# Reading substitutions in a minibinder against a DUF2505 protein

The target is a DUF2505 domain-containing protein from Pseudonocardiaceae.

Target sequence: MASRIEHRAEYPNGVSEVFRAETSEEALTARLAEIGGKNSALLSHSADDDGARYTLRQGIEADKLPQIVRKLQPGDLYVDREHTFTRDGDGYTGTARATVSGMPGEITARTELRPRGDGSVVETRGEVKVRIPLVGGKLESFVAGELTKLLAREAQFSREWLGRAAR

Starting binder sequence: SRKFTREDVIFMMFIVALYAKNATKEELERFMEEMKEFVKNSEDPEEALKWVEELFEELFAEF

Predicted structure:
């Protein structure tokens, strides 16, 4: 069984503007600085009007974890995320794959960026699959909930980014 | 069919630790029992059990 992620963000901006806000090196770097966590990084990046491919690293503050966990995983913990977007008609489709350092499992998602009315909508659907069945789906559901909260924070960042640029 | 690796056990401990920030004492007790059962099918059950016991000792100390 896998826990699902679903998120929807609407923007007053057109598809091209939203695509750039979500994929440009400048926007991604600013987002990582604001909400990416300690030692976050844009590990690789390429983008043009037809698509984008990039990898992010986001840090997890290790000093907030129990000492036994920090002892067994003494380095910083990271989430690495690979994103791909491709132009698809009047919008874009994207995929994402994420792992936590040393984690036996994966997080996958699909994103659609489409025109809607005078603006755009970004819809994300994903799954959390952990190769370890424990406590049924509660841990997977917890992770899915936290990732949904992250998507909401990223959407809010993008809205603010777009508001500053649009004036 | 395969045994859980050290990395599998460490990951589950990490996730439980994150979830524990908002768990009730009763939820933590259930997680401890499930983790103890989980580690029986690991590559080194005695070592993993010690890690689990230490983890929950730390988590319960906050109640």
């Amino acid at each position: 069984m896998a826990s699902r992620i679903e998120h929807r963000a609407e923007y007053p901006n057109g598809v091209s503007e939203v695509f750039r806000a979500e994929t440009s090196e400048e926007a991604l770097t600013a987002r990582l600085a604001e909400i990416g966590g300690k030692n976050s990084a844009l590990l690789s990046h390429s983008a043009d009007d037809d698509g984008a491919r990039y990898t992010l690293r986001q840090g997890i503050e290790a000093d907030k974890l129990p000492q036994i966990v920090r002892k067994l995983q003494p380095g910083d913990l990271y989430v690495d995320r690979e994103h791909t977007f491709t132009r698809d008609g009047d919008g874009y489709t994207g995929t994402a794959r994420a792992t936590v350092s040393g984690m036996p499992g994966e997080i996958t998602a699909r994103t659609e960026l489409r025109p809607r009315g005078d603006g755009s909508v970004v819809e994300t659907r994903g799954e959390v699959k952990v190769r370890i069945p424990l406590v049924g789906g509660k841990l997977e559901s917890f992770v899915a909930g936290e990732l949904t909260k992250l998507l909401a924070r990223e959407a809010q960042f993008s809205r603010e980014w777009l508001g500053r640029a649009a004036r | 069919s395969r045994k859980f690796t050290r990395e599998d056990v460490i990951f589950m401990m990490f996730i439980v630790a994150l979830y524990a920030k908002n768990a009730t004492k009763e939820e933590l007790e259930r997680f401890m029992e499930e983790m103890k059962e989980f580690v029986k099918n690991s590559e080194d059950p005695e070592e993993a059990l010690k890690w689990v016991e230490e983890l929950f000792e730390e988590l319960f100390a906050e109640f």

Every structure and outcome here is a computed prediction, not a laboratory measurement.

## F38D + E58R

In the starting binder, our first reference, Phe38 rests on target Ile132, while Glu58 lies against target Pro66 and Gln67 and hydrogen-bonds to the backbone of Gln67 and Ile68. What happens with aspartate at 38 and arginine at 58?

Predicted binding is greatly reduced, and the binder cannot be placed reliably. Charging a hydrophobic contact could be responsible, as could losing a hydrogen-bond acceptor; this design cannot separate the two.

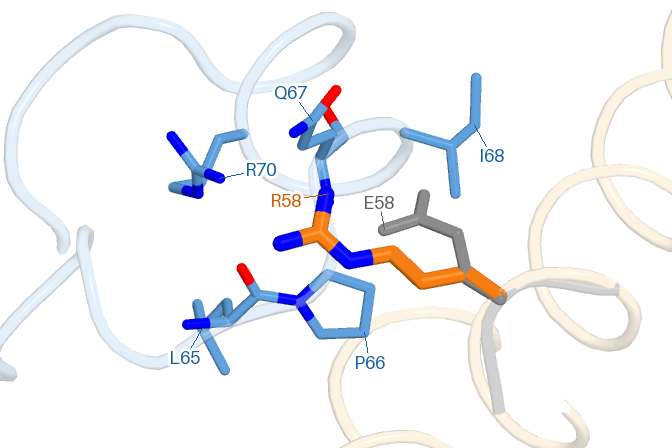
E58R laid onto the reference pose near target Leu65 to Ile68 and Arg70, with the old side chain gray, the new one orange and target residues blue. Throughout, dashed lines are the polar contacts of just the one model drawn; the description keeps to bonds found in a majority of the models.

## F38K

Can lysine alone replace the binder's Phe38, on helix 2, against target Ile132?

The substitution is expected to hurt badly, and again no dependable pose emerges. A flexible, charged side chain is probably a poor substitute for a flat ring against this hydrophobic target loop.

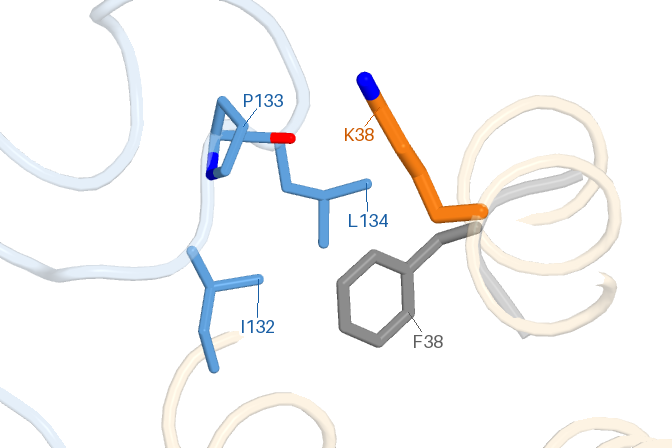
F38K laid onto the reference pose beside target Ile132, Pro133 and Leu134.

## R30E

Arg30, on binder helix 2, sits near target Lys138, which is also positive. What does reversing the binder's charge do?

It is expected to enhance affinity, and this design becomes the reference. Glu30 forms a salt bridge with target Lys138, and binder Phe38 gains contact with target Val135. Relief of charge repulsion is a likely reason.

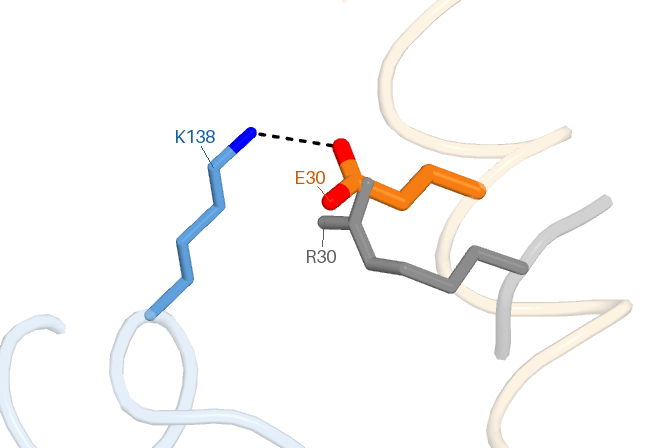
R30E beside target Lys138.

## Y19N + E58H

Binder Tyr19 lies against target Leu139 and Phe142, and binder Glu58 hydrogen-bonds to the backbone of target Gln67 and Ile68. How do asparagine and histidine fare in their places?

Together they are expected to reduce affinity sharply, leaving no trustworthy pose. Asparagine lacks the ring's broad surface and histidine lacks the carboxylate, so either or both may be responsible.

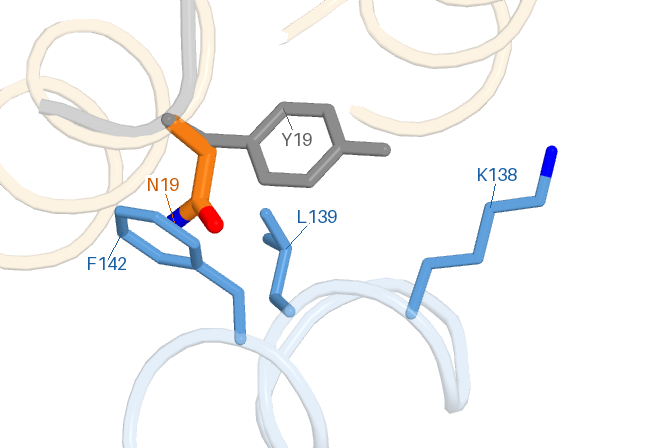
Y19N laid onto the reference pose near target Lys138, Leu139 and Phe142.

## E54L

Glu54, on binder helix 3, touches target Ile68. Does it matter if leucine meets this hydrophobic partner instead?

Predicted binding is essentially unchanged, so the reference keeps Glu54. Leucine touches the same residue, suggesting that glutamate's nonpolar stem already supplies what this contact needs.

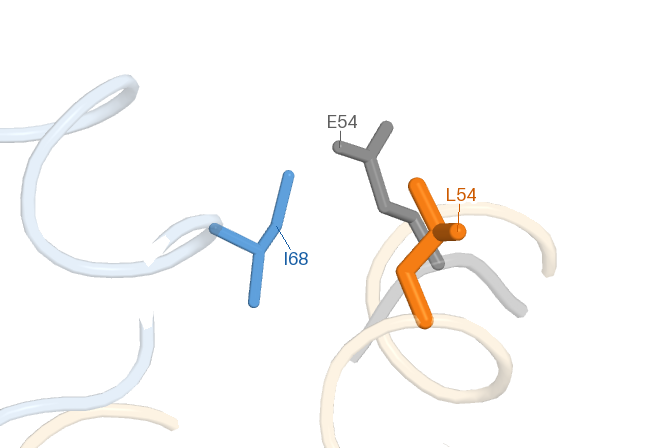
E54L beside target Ile68.

## F31V

Phe31, on binder helix 2, presses against Lys138 and Leu139 in a target helix. What follows from shrinking it to valine?

Predicted binding is improved, and Val31 joins Glu30 in the reference. Valine only grazes those two target residues, and binder Phe38 loses its contact with target Val135. The contacts do not explain the gain, though the ring may have crowded this spot.

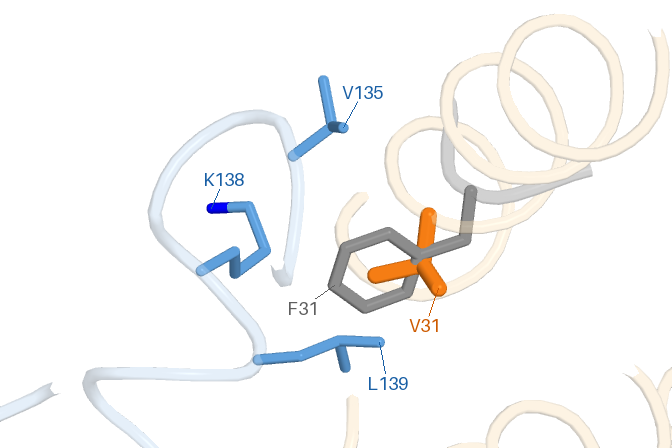
F31V near target Val135, Lys138 and Leu139.

## Y19L

Tyr19, on binder helix 1, now covers target Lys138, Leu139 and Phe142. How does leucine, hydrophobic but not aromatic, compare?

It is expected to hurt. Leu19 keeps target Phe142 but trades the other two for Val143 and Glu146, while binder Leu18 loses its own contact with Phe142. A ring probably spans this face of the target helix better.

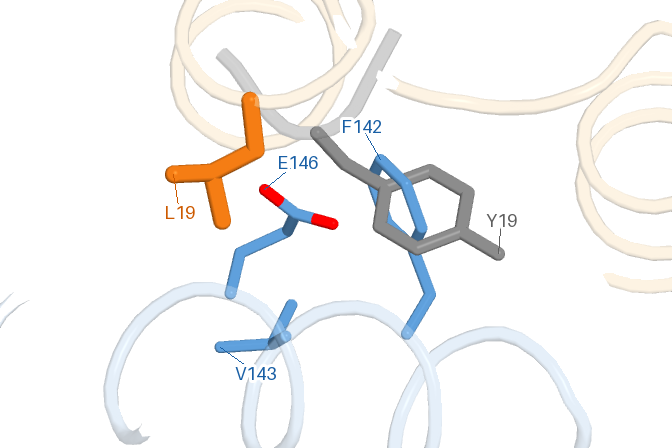
Y19L near target Phe142, Val143 and Glu146, with the old binder laid onto the new pose.

## Y19F

What if binder Tyr19, against target Lys138, Leu139 and Phe142, gives up its hydroxyl to become phenylalanine?

Predicted binding stays about the same, and Tyr19 remains in the reference. Phe19 keeps the same partners, and other binder residues add contacts with target Val135 and Lys138 to no evident benefit. The ring, more than the hydroxyl, seems to be what counts.

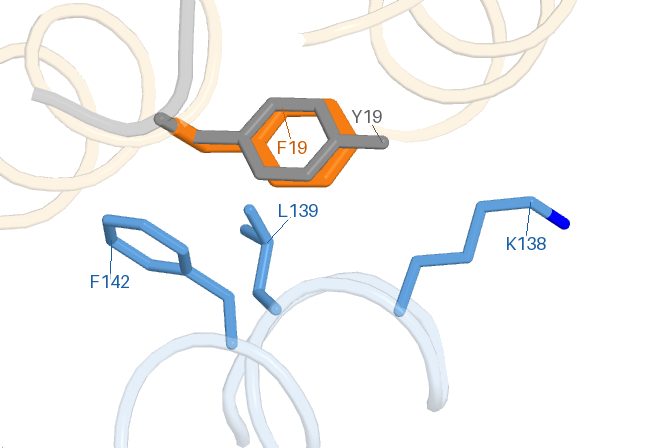
Y19F beside target Lys138, Leu139 and Phe142.

## E30Q

Binder Glu30 makes a salt bridge with target Lys138. What is the effect of glutamine, similar in shape but neutral?

Expected affinity hardly moves, and Glu30 is retained. Gln30 hydrogen-bonds to the same lysine. A neutral polar partner apparently suffices, which suggests that R30E helps largely by removing arginine.

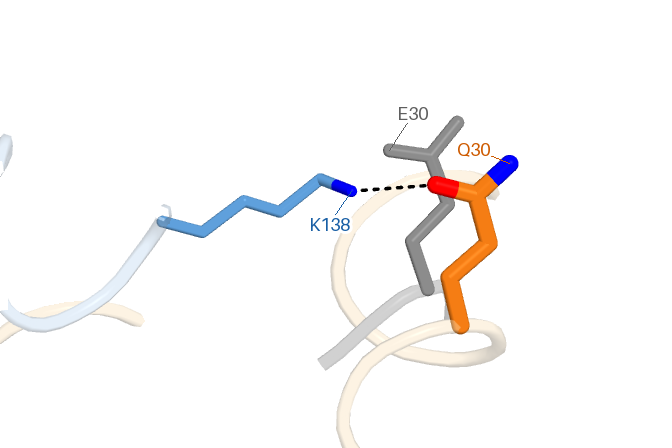
E30Q beside target Lys138.

## E7I

Glu7, early in binder helix 1, leans on Pro104 in a target loop. How does hydrophobic isoleucine do here?

Predicted binding is reduced. Ile7 only brushes target Gln73, Gly102 and Pro104, and a new salt bridge between binder Glu54 and target Lys71 does not compensate. The site may be too exposed to reward a branched nonpolar side chain.

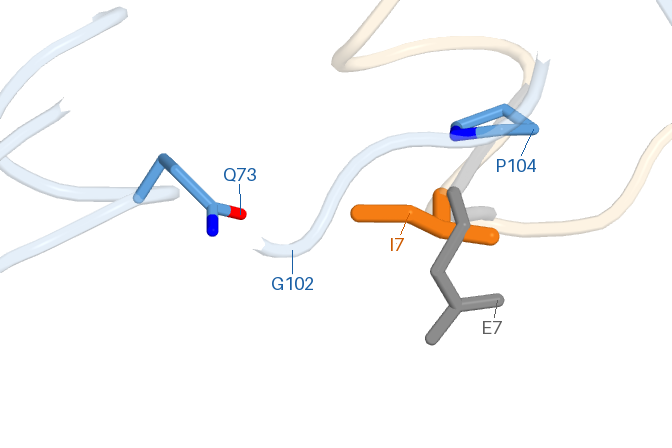
E7I near target Gln73, Gly102 and Pro104.

## F4L + F14I

Phe4, in the binder's opening loop, touches target Pro133. Phe14, on helix 1, sits among target Ile60, Leu65, Leu77, Val100 and Met103. What happens when these rings become leucine and isoleucine?

The pair is expected to enhance affinity, and both enter the reference. Leu4 meets target Arg131, and Ile14 meets target Val69 and Leu77. Binder Arg6 gains a hydrogen bond to the backbone of target Leu72, while binder Ile10 and Phe11 reach target Met103 and Val100, respectively. Smaller side chains may let helix 1 settle better, but neither substitution can be credited alone.

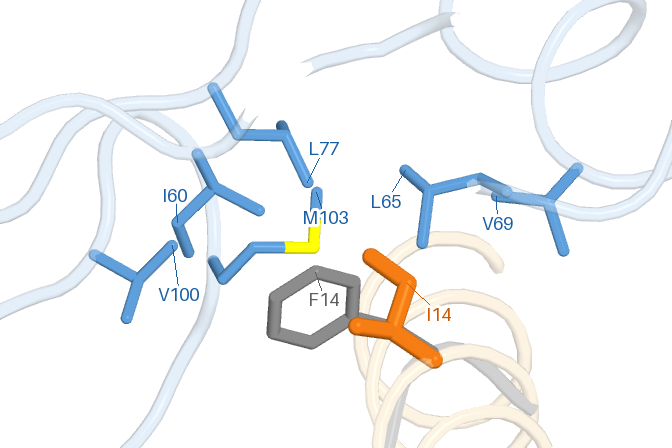
F14I among target Ile60, Leu65, Val69, Leu77, Val100 and Met103.

## F38A

Binder Phe38 now lies along target Arg131, Ile132 and Pro133. What does trimming this ring to alanine do?

It is expected to reduce affinity. Ala38 makes only glancing contact with target Leu134, and the backbone hydrogen bond from binder Arg2 to target Arg131 disappears. A methyl group is probably too small to support the loop.

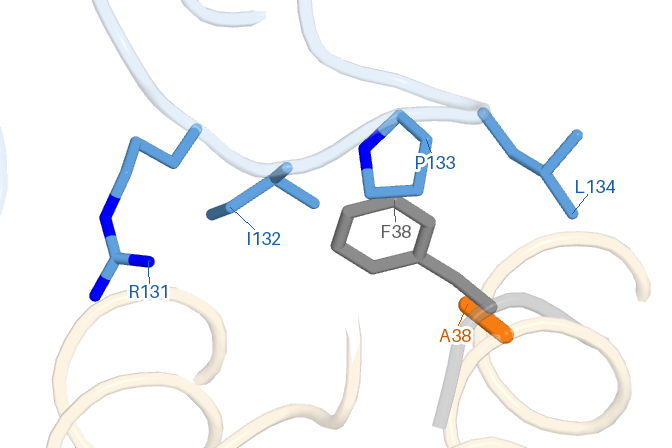
F38A beside target Arg131, Ile132, Pro133 and Leu134.

## W51M + E54L

On binder helix 3, Trp51 contacts target Leu72 and Glu54 contacts target Ile68. How do methionine and leucine compare?

Predicted binding is reduced. Both positions keep their partners, but despite some new contacts elsewhere, binder Arg2 and Arg6 lose their hydrogen bonds to the target and binder Phe11 leaves target Val100. Since E54L alone is neutral in an earlier reference, losing tryptophan's bulk is the likelier cause, though W51M is not tested separately.

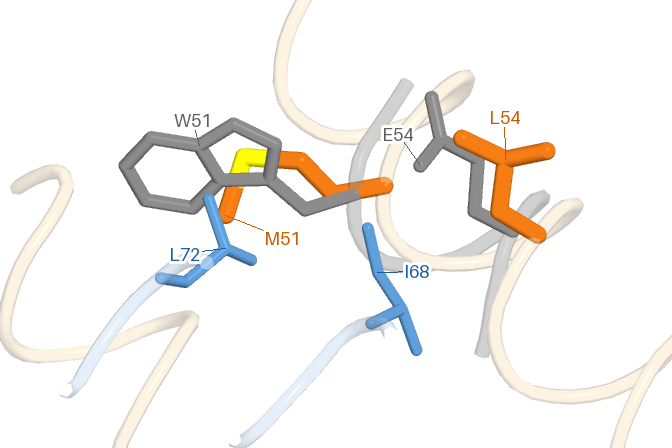
W51M + E54L beside target Ile68 and Leu72.

## E34M

Glu34, on binder helix 2, rests against target Leu134 and Val135. What comes of offering these hydrophobic residues a methionine?

A large loss of affinity is predicted. Met34 finds no stable contact and the binder shifts, separating its Arg2, Phe11 and Met12 from target Arg131, Val130 and Pro133, respectively. This position may need a polar group that can face water, even beside nonpolar neighbors.

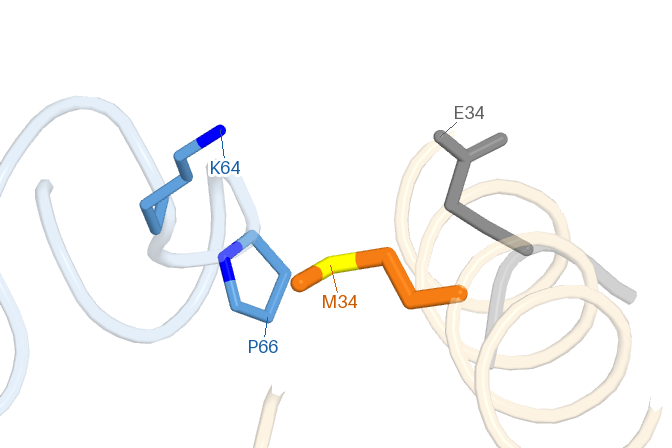
E34M with target Lys64 and Pro66, the old binder laid onto the new pose.

## E34T + N41D

Binder Glu34 contacts target Leu134 and Val135, while Asn41, in a binder loop, just skims target Arg131. What about threonine at 34 and aspartate at 41?

Predicted binding is about unchanged, and neither is carried forward. Thr34 sits against target Pro133 and Val135, while Asp41 has no consistent partner. This fits a preference for polarity at 34, although the two substitutions could offset each other.

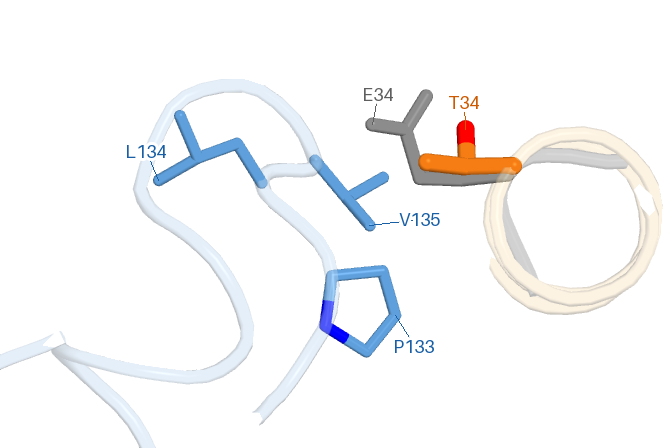
E34T near target Pro133, Leu134 and Val135.

## F38L

Can leucine, a sizeable hydrophobic residue, take over from binder Phe38 along target Arg131, Ile132 and Pro133?

The substitution is expected to hurt. Leu38 contacts target Leu134 instead, and binder Arg2, Ile10 and Met12 lose interactions with the target. Taken with alanine and lysine, this suggests that the loop favors the ring's shape as well as its hydrophobicity.

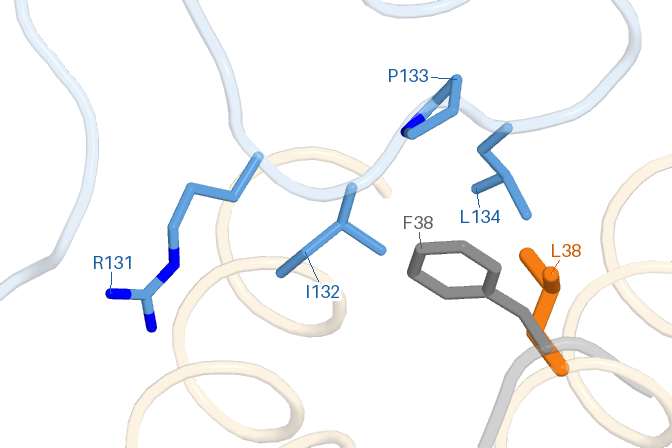
F38L beside target Arg131, Ile132, Pro133 and Leu134.

## M12W

Met12, on binder helix 1, nestles against target Ile132 and Pro133. What does the larger tryptophan bring?

Predicted binding is reduced. Trp12 reaches target Ile132, Val135 and Leu139, but the binder moves, and its Arg2 and Ile10 part from target Arg131 and Met103. The rigid ring probably needs room that flexible methionine does not.

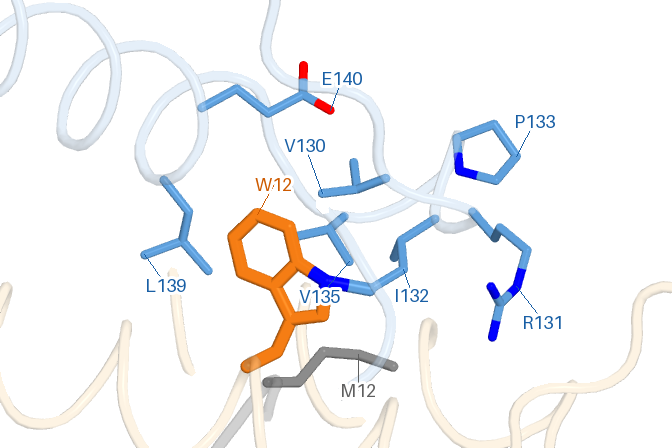
M12W near target Val130 to Pro133, Val135, Leu139 and Glu140.

## L55W

Leu55, on binder helix 3, fits against target Pro66 and Ile68. How does tryptophan fare on this side of the interface?

It is expected to reduce affinity greatly. Trp55 keeps both partners, and binder Glu54 gains a salt bridge with target Lys71, so the contacts do not explain the loss. Crowding is one possibility.

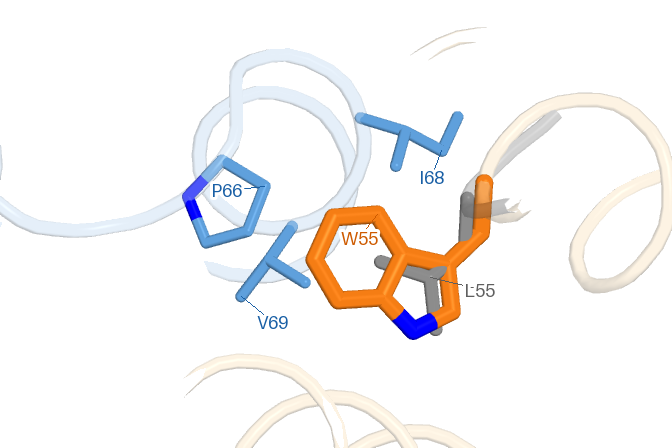
L55W near target Pro66, Ile68 and Val69.

## What this target wants from a binder

The best design carries F4L + F14I + R30E + F31V. Its interface is modelled with confidence, and its predicted binding is greatly improved over the start.

Final binder sequence: SRKLTREDVIFMMIIVALYAKNATKEELEEVMEEMKEFVKNSEDPEEALKWVEELFEELFAEF

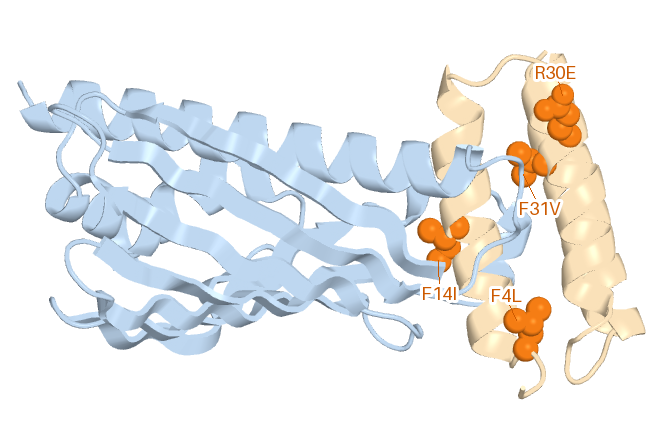
The whole final complex, with the target pale blue, the binder pale orange and the side chains that differ from the start as orange spheres.

The predictions favor a hydrophobic face on binder helix 1. Its Ile10, Phe11, Met13 and Ile14 cover a target patch that includes Val69, Leu72, Leu77, Val100 and Met103. They also favor aromatic rings at two binder positions: tyrosine or phenylalanine at 19, against target Leu139 and Phe142, and phenylalanine at 38, along target Arg131 to Pro133. Smaller hydrophobic side chains do better than phenylalanine at binder position 31 and, as a pair, at 4 and 14.

Among the binder's polar positions, the predictions favor glutamate or glutamine at 30, facing target Lys138, and glutamate at 7 and 34, with threonine apparently tolerated at 34. On helix 3, they support keeping Leu55 and probably Trp51 and the backbone-binding Glu58, though these last two are changed only alongside other substitutions.

The predictions argue against arginine at binder position 30, charged or smaller residues at 38, and tryptophan at 12 or 55. They also give no reason to make a glutamate hydrophobic merely because its target neighbor is: that is neutral at 54, is expected to hurt at 7, and is expected to hurt badly at 34.